An antibody Fv against a basic face of a DUF6471 domain

How does a protein take hold of a surface crowded with lysines and arginines? Their charged tips call for acids or hydrogen-bond partners, their long hydrocarbon stems can lie against nonpolar groups, and stripping water from the tips has a cost. That was the problem posed by our target, a DUF6471 domain-containing protein from Mesorhizobium sp. Every structure and outcome here came from computational prediction, so the effects on binding are plausible guesses and none was measured.

The target sequence was: MKAKDWNAEAKRVLKATLKRRGVTYAQLCDLLIQMGVSETEANLKNKISRGGFSFAFCLQCMAAIGDDSIYLGRDYMIEVDLQF

The starting antibody Fv was: VH: DVQLQESGPSLVKPSQTLSLTCSVTGDSISRSVWSWIRKFPGNRLEYMGYVDEDDEIDYNPSLKSRISITRDTSKNQYYLDLNSVTTEDTATYYCANLPFNYWGQGTLVTVSA VL: DIVLTQSPATLSVTPGNSVSLSCRASQSVRKYLHWYQQKSHESPRLLIKFTKELMSGIPSRFSGSGSGTDFTLSINSVETEDFGMYFCQQSSILPWTFGGGTKLEIK

A model of the two together, with the target as the first chain:
Amino acid sequence: MKAKDWNAEAKRVLKATLKRRGVTYAQLCDLLIQMGVSETEANLKNKISRGGFSFAFCLQCMAAIGDDSIYLGRDYMIEVDLQF
Amino acid sequence: DVQLQESGPSLVKPSQTLSLTCSVTGDSISRSVWSWIRKFPGNRLEYMGYVDEDDEIDYNPSLKSRISITRDTSKNQYYLDLNSVTTEDTATYYCANLPFNYWGQGTLVTVSA
Amino acid sequence: DIVLTQSPATLSVTPGNSVSLSCRASQSVRKYLHWYQQKSHESPRLLIKFTKELMSGIPSRFSGSGSGTDFTLSINSVETEDFGMYFCQQSSILPWTFGGGTKLEIK
């Protein structure tokens, strides 16, 4: 069984949110800077591409684009056999 | 300031590949997400796919085996290839950015023997 | 795929009157519903994004409302320049989809 690449999943979730909001990396960078977050477009792109970004960074992105939720989607959910 | 212009043939024969170019001026193609959308006779719009800043793609599943979207940042262009066309692919084809606030003027492609 | 059903298919209105155009989604698209206008021989024009956010340069007589599966585009005091096609589009779940359109025409 292949191990799930959680960095790739984090990348996918954040990028999907940006696509839903119609926000490019350039626009996100400008918005983050307006919030007082130190960032460059190149560093932002690299950070998102690696997927190892902190949850705090993800929250900054959500605040910057004005989105009030992270949508995981149905296909994201892991089927687990939960026993009580 | 950003302008998009579709170019390519207006007539394609069935079973051939429909190939279109979108030329972008006023911004670098590498800094945005670019899409193809088509409008059939009868005013039905269909999202076809996009290519993003990471050169990653999404294709409408209805077209997945037939569609290819690529870009050339040195020419500031991106492209649509649609393989194995039929008369049902006759439509006006638009290039557009995300979030669809800039559109090309559209180009009618007719698929006919 | 999420189906967006627009009604009515055609809406005839006398300039100066107000109208409402409906878009219904086959499952929730939350707030990720957008409205476009397309006049003859023109490309689509984004009017409203995210249900109710009016795009820059769009007259304030346009407004959007709704959530989830039921959405409305309202035009207060329709002007002659408003006649044309109106489409809704969802960006919640890929593939993104458009509604079938409502034609707004002079009565």

Numbering runs sequentially along each chain, without an antibody numbering scheme. I will mark binder residues as heavy or light, and all others belong to the target.

In the starting model, heavy D52, D54 and E56 in CDR-H2 gathered around target K15, with heavy D52 also reaching K19 and heavy E56 reaching K11. Heavy V33, Y50 and L98 and light W96 surrounded K19. Heavy E53 and D54 met Y25, heavy R31 paired with E41, and light Y32 and F50 lay against R20 and R21 respectively. Each step edited the best design so far, which I will call the parent sequence, and was judged against it.

We begin with heavy D58Y/light S92N, whose complex was predicted to be tighter than the starting one. Heavy position 58 made no lasting target contact before or after, and light N92 in CDR-L3 kept the serine's backbone hydrogen bond to R20. Nearby, heavy D54 gained a salt bridge to K45 and light Y32 came against R21. The gain may have been indirect, and neither edit could be credited alone. Both entered the parent sequence.

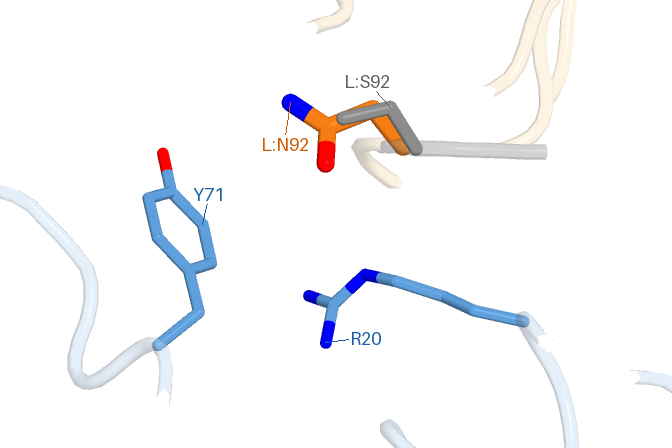
Light S92N beside target R20 and Y71, with the old side chain gray, the new one orange and target residues blue, as in all the close-ups. These views use one predicted model apiece and draw its polar contacts as dashes; a bond that most other predictions lack is treated as absent in the text.

The heavy D54Y/heavy P99R/light F50Y/light W96Q variant was expected to bind far more weakly than the parent sequence. It could not be placed reliably on the target, so its contacts were unknown. It gave up the aspartate that bridged K15 and K45 and the tryptophan against K19, and it added an arginine facing a basic surface. Any of these might have hurt, and the variant was dropped.

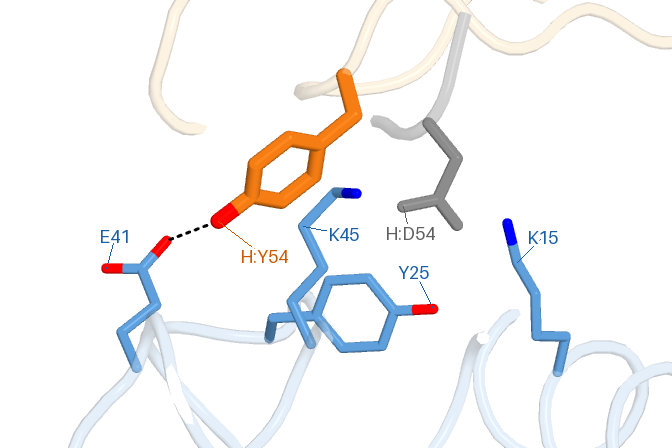
Heavy D54Y with target K15, Y25, E41 and K45.

Carrying light Y32S, the binder was predicted to be about as strong as the parent sequence. This CDR-L1 tyrosine had rested on R20 and R21 and hydrogen-bonded to D67, whereas serine only grazed R20. Meanwhile light E53 found a salt bridge to R21, which perhaps compensated. The ring seemed dispensable, but with nothing gained the tyrosine stayed.

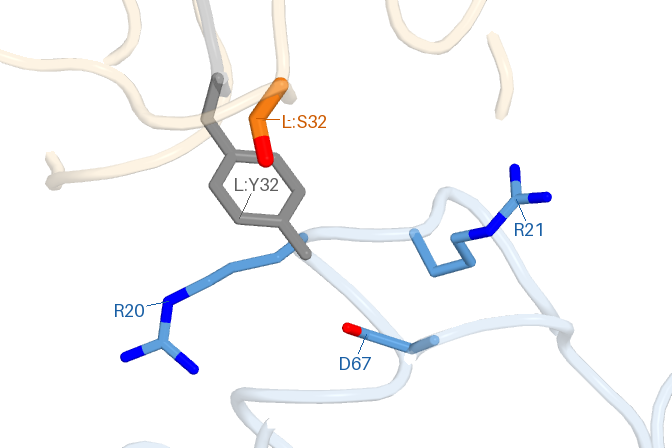
Light Y32S with target R20, R21 and D67.

In the heavy R31Q/heavy V33L/heavy E53M/light Y32F variant, predicted recognition of the target was much poorer. No trustworthy binding arrangement emerged. The edits removed the charge that paired with E41, the carboxylate beside the Y25 backbone and the hydroxyl that reached D67, while enlarging a neighbour of K19. The combined loss of polar partners was a plausible cause, and none of the edits was kept.

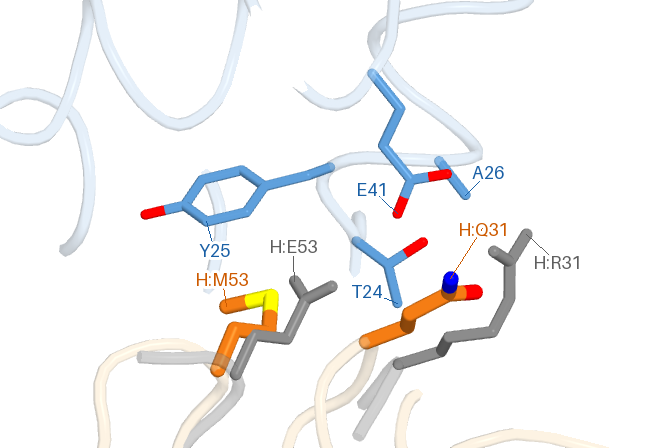
Heavy E53M and R31Q with target T24, Y25, A26 and E41.

With heavy V33I/light R30W/light S91A/light I93E, the modelled complex was looser than with the parent sequence. Locally, much looked attractive. Heavy I33 reached beyond K19 to G22 and T24, light W30 kept the contact with Y71 without putting a positive charge near R20, and light A91 made a backbone hydrogen bond to R20, though light E93 found no partner. But heavy R31 lost E41 and heavy D52 lost K15, suggesting that the binder had shifted at the expense of its salt bridges. The set was discarded.

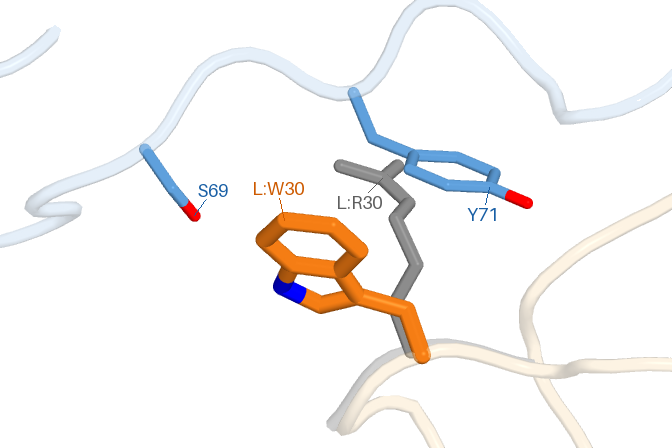
Light R30W with target S69 and Y71, the old binder laid onto the new pose.

The heavy D54W variant was expected to bind more weakly than the parent sequence. The aspartate had formed salt bridges with K15 and K45 and a hydrogen bond with Y25. Tryptophan spread across all of these and I48, and hydrogen-bonded to the K45 backbone. Broader contact apparently could not replace a negative charge between lysines, so the aspartate remained.

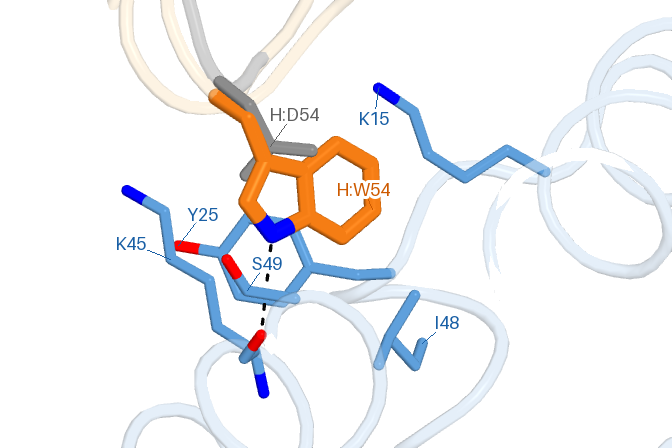
Heavy D54W with target K15, Y25, K45, I48 and S49.

Carrying light I93L, the binder was computed to be essentially no different from the parent sequence. Isoleucine had brushed Y71, and leucine brushed R20, Y71 and G73. Moving a methyl branch at the rim of the interface presumably buried little new surface, and the edit was not adopted.

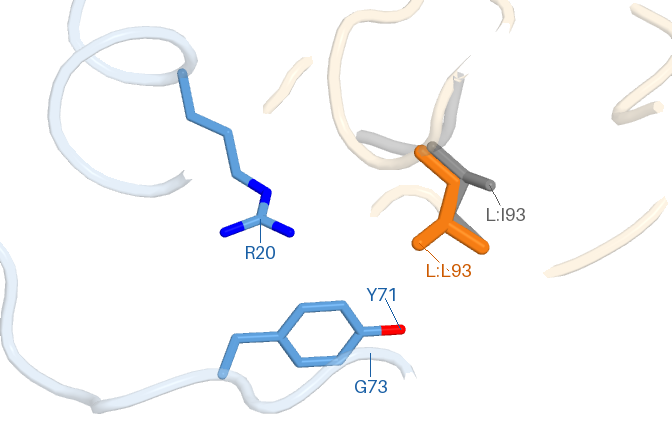
Light I93L with target R20, Y71 and G73.

In the heavy R31H/S32L/D52G/L98I variant, recognition was predicted to be much poorer. Heavy H31 no longer paired with E41 and, like heavy L32, merely skimmed T24 and Q27. Glycine abandoned the salt bridges of heavy D52 to K15 and K19, and heavy I98 hardly reached K19. Heavy D54 also lost its bonds to K15 and Y25. The acidic cluster seemed to have come apart, though no single edit could be blamed, and the parent sequence stood.

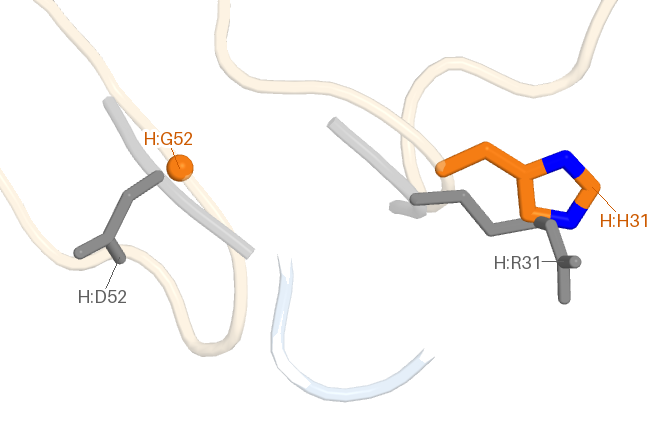
Heavy R31H and D52G, the old binder laid onto the new pose, with no target residue close enough to draw.

The complex bearing heavy I29V/light T51V was predicted to be about as tight as that of the parent sequence. Neither position, in CDR-H1 and CDR-L2 respectively, held a steady target contact before or after. These modest changes probably left the binding surface much as it was, and they were not carried forward.

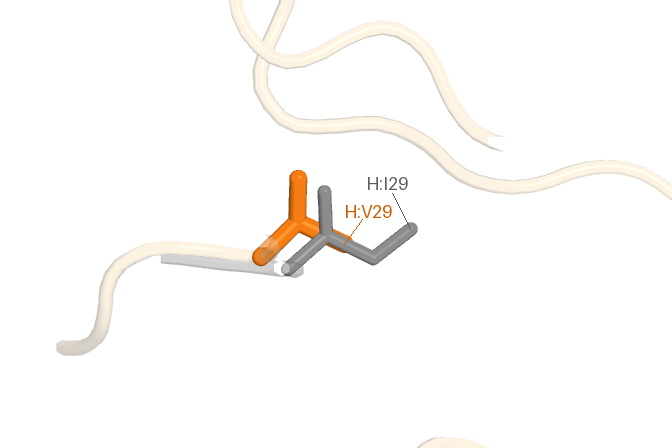
Heavy I29V, with no target residue close enough to draw.

The heavy S32R/D52R variant was expected to show far weaker binding than the parent sequence. Its position on the target was too uncertain to read contacts from. Heavy S32 had only grazed T24, but heavy D52 had paired with K15 and K19, so an arginine there would presumably be repelled by both. The pair was set aside.

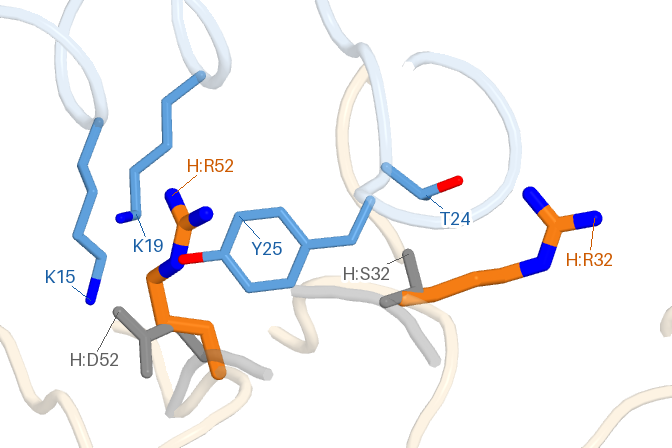
Heavy D52R and S32R with target K15, K19, T24 and Y25, the variant laid onto the pose of the parent sequence.

Carrying light Y32R/S91T, the binder was predicted to be much weaker than the parent sequence. Light R32 hydrogen-bonded to S69, but it lost the tyrosine's contacts with R21 and D67 and brought its charge close to R20. Light T91 made a backbone hydrogen bond to R20, which serine had only brushed. Since simply removing the ring had been tolerated, repulsion was a reasonable suspect, though the threonine could have contributed. Neither edit was retained.

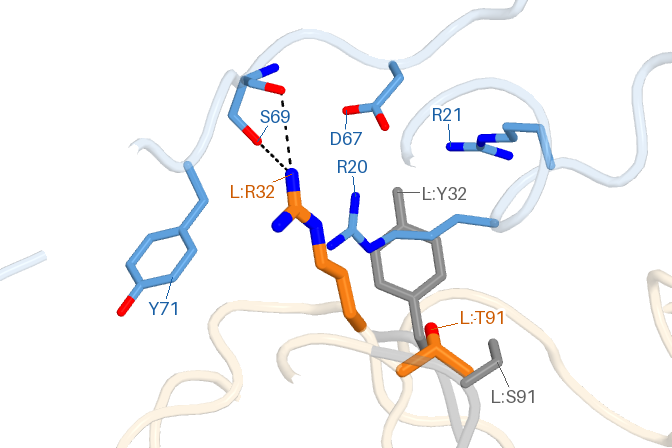
Light Y32R and S91T with target R20, R21, D67, S69 and Y71.

In the light Y32E variant, modelled recognition was poorer than in the parent sequence. Glutamate stayed against R20 and formed a salt bridge with R21, just as one might hope. However, the hydrogen bond to D67 disappeared, and light R30 left Y71. With the acidic D67 close to those arginines, this spot may suit a neutral residue better than either charge. Tyrosine was kept.

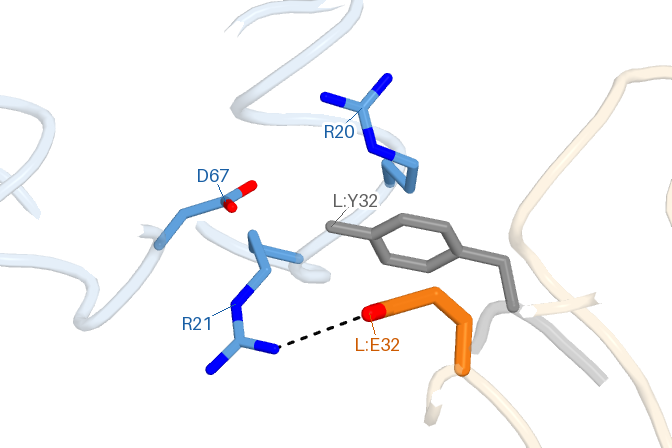
Light Y32E with target R20, R21 and D67.

With heavy D54G, the predicted complex was far looser than with the parent sequence. Glycine kept none of the aspartate's contacts with K15, K45 and Y25, and it may also have made the loop more flexible. Tryptophan had at least covered that surface, which could explain its smaller penalty. This lone edit showed how much the prediction depended on heavy D54, which stayed.

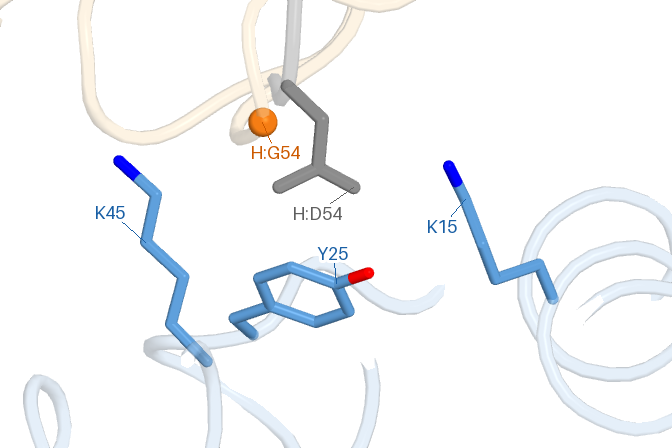
Heavy D54G with target K15, Y25 and K45.

The heavy V33I/E53K variant was expected to bind far more weakly than the parent sequence. The glutamate had sat uncomfortably near E41, and lysine turned that into a salt bridge. Yet it lost the contacts with T24, Y25 and K45, while heavy R31 lost E41 and heavy D52 lost K15. Heavy I33 again reached G22 and T24. Those same salt bridges had vanished in the earlier variant containing heavy V33I, so the isoleucine may have shared the blame. Both edits were dropped.

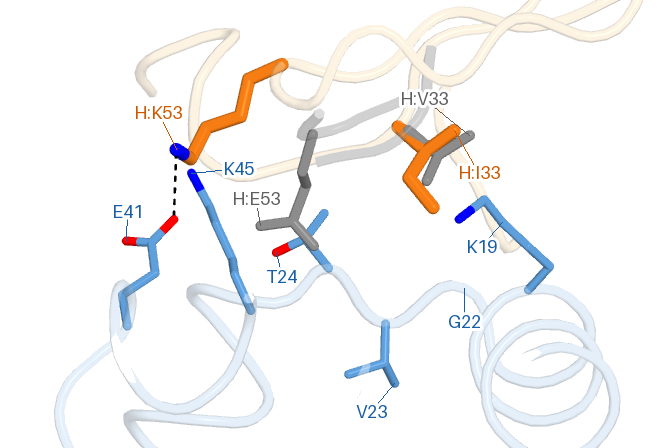
Heavy E53K and V33I with target K19, G22, V23, T24, E41 and K45, the old binder laid onto the new pose.

Carrying heavy P99S, the binder was predicted to be stronger than the parent sequence. The CDR-H3 proline had scarcely met G22, while serine hydrogen-bonded to its backbone, and heavy L98 next door gained contact with V23. Glycine leaves its backbone exposed, so a small polar partner plausibly suited it. The gain came despite losing the heavy D54 bridge to K45 and the light Y32 bond to D67. The edit joined the parent sequence.

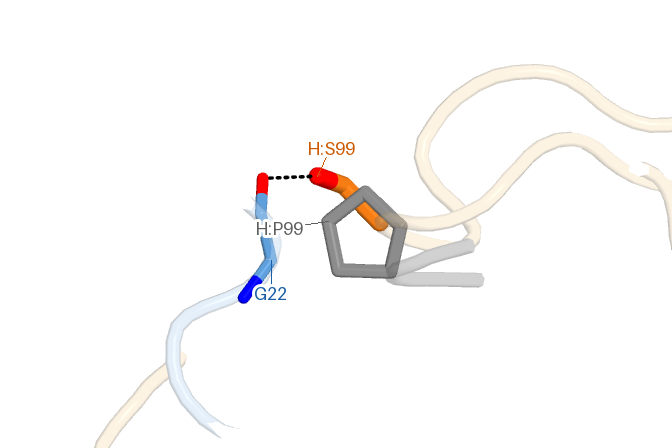
Heavy P99S with target G22.

In the heavy Y50W/L98K variant, computed recognition was much poorer than in the new parent sequence. Heavy W50 lay against K19 as the tyrosine had. Heavy K98 still touched G22, V23 and T24 but left K19, and it hydrogen-bonded to the G22 backbone while heavy S99 lost that bond. Putting a charge into this snug spot near K19 was probably costly, although the larger ring could also have mattered. The pair was not taken up.

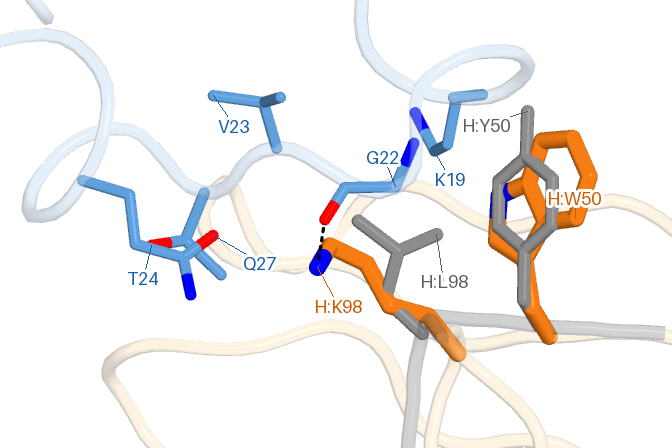
Heavy L98K and Y50W with target K19, G22, V23, T24 and Q27.

The complex bearing heavy S28L/light Q27E/light S91N/light I93G was predicted to be tighter than with the parent sequence. Light Q27 had made no steady contact, but glutamate lay along R74 and formed a salt bridge with it. Light N91 settled against R20 and hydrogen-bonded to its backbone, where serine had made only glancing contact. Heavy position 28 and light position 93 held no lasting contacts before or after. The new polar pairings offered the likeliest explanation, though neither was tested alone. All four edits entered the parent sequence.

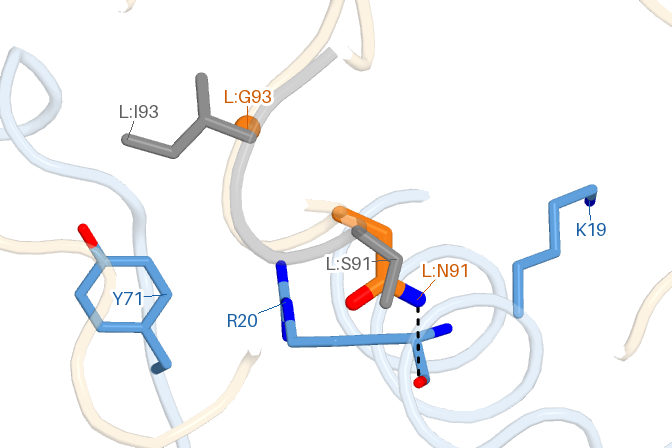
Light S91N and I93G with target K19, R20 and Y71.

The heavy R31N/D54I variant was expected to bind more weakly than the parent sequence. Heavy N31 just brushed T24 in place of the salt bridge to E41. Heavy I54 rested against Y25 and K45 but could neither pair with K15 nor hydrogen-bond to Y25. This fitted the earlier losses at heavy position 54, though the arginine's removal may have added to it. The edits were left out.

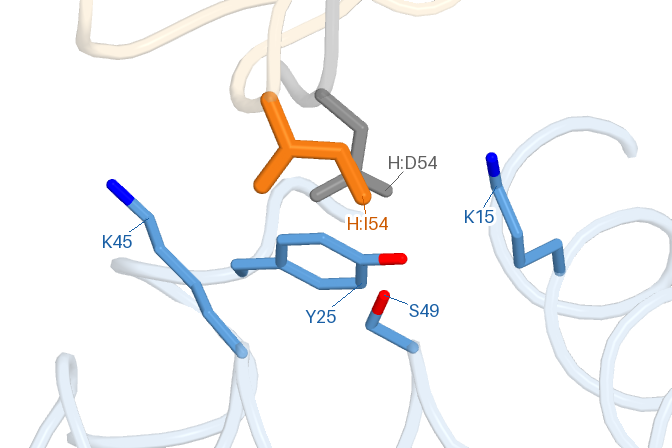
Heavy D54I with target K15, Y25, K45 and S49.

The best design overall therefore carried heavy S28L/D58Y/P99S and light Q27E/S91N/S92N/I93G. It was predicted to bind far better than the start, with a confidently modelled interface in which light N92 also hydrogen-bonded to Y71.

Its sequence was: VH: DVQLQESGPSLVKPSQTLSLTCSVTGDLISRSVWSWIRKFPGNRLEYMGYVDEDDEIYYNPSLKSRISITRDTSKNQYYLDLNSVTTEDTATYYCANLSFNYWGQGTLVTVSA VL: DIVLTQSPATLSVTPGNSVSLSCRASESVRKYLHWYQQKSHESPRLLIKFTKELMSGIPSRFSGSGSGTDFTLSINSVETEDFGMYFCQQNNGLPWTFGGGTKLEIK

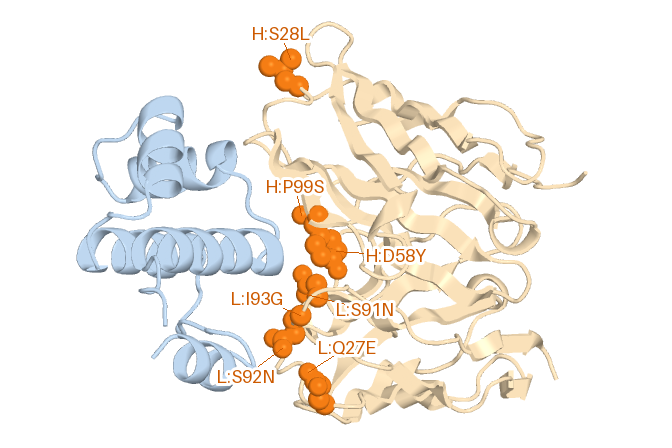
The whole final complex, with the target pale blue, the binder pale orange and the side chains that differ from the start as orange spheres.

So what did this target want? The predictions favored an acidic CDR-H2, with heavy D52, D54 and E56 meeting K11, K15 and K19, and heavy E53 holding the Y25 backbone. The clearest case was heavy D54, where both a large aromatic and glycine did worse. The favored designs also kept heavy R31 opposite E41 and surrounded K19 with the nonpolar or aromatic side chains of heavy V33, Y50 and L98 and light W96, although these were never varied alone.

Beyond that core, the predictions favored compact, neutral hydrogen-bonding residues facing the target's backbone: serine at heavy 99 for G22 and, on less direct evidence, asparagine at light 91 for R20. An acid at light 27 for R74 had similarly indirect support. Light 32 did best uncharged, as tyrosine or serine, while light 93 seemed permissive. They argued against adding positive charge near the target's lysines and arginines, against trading the CDR-H2 acids for bulk, and against trusting a new salt bridge that comes at the cost of the contacts around it.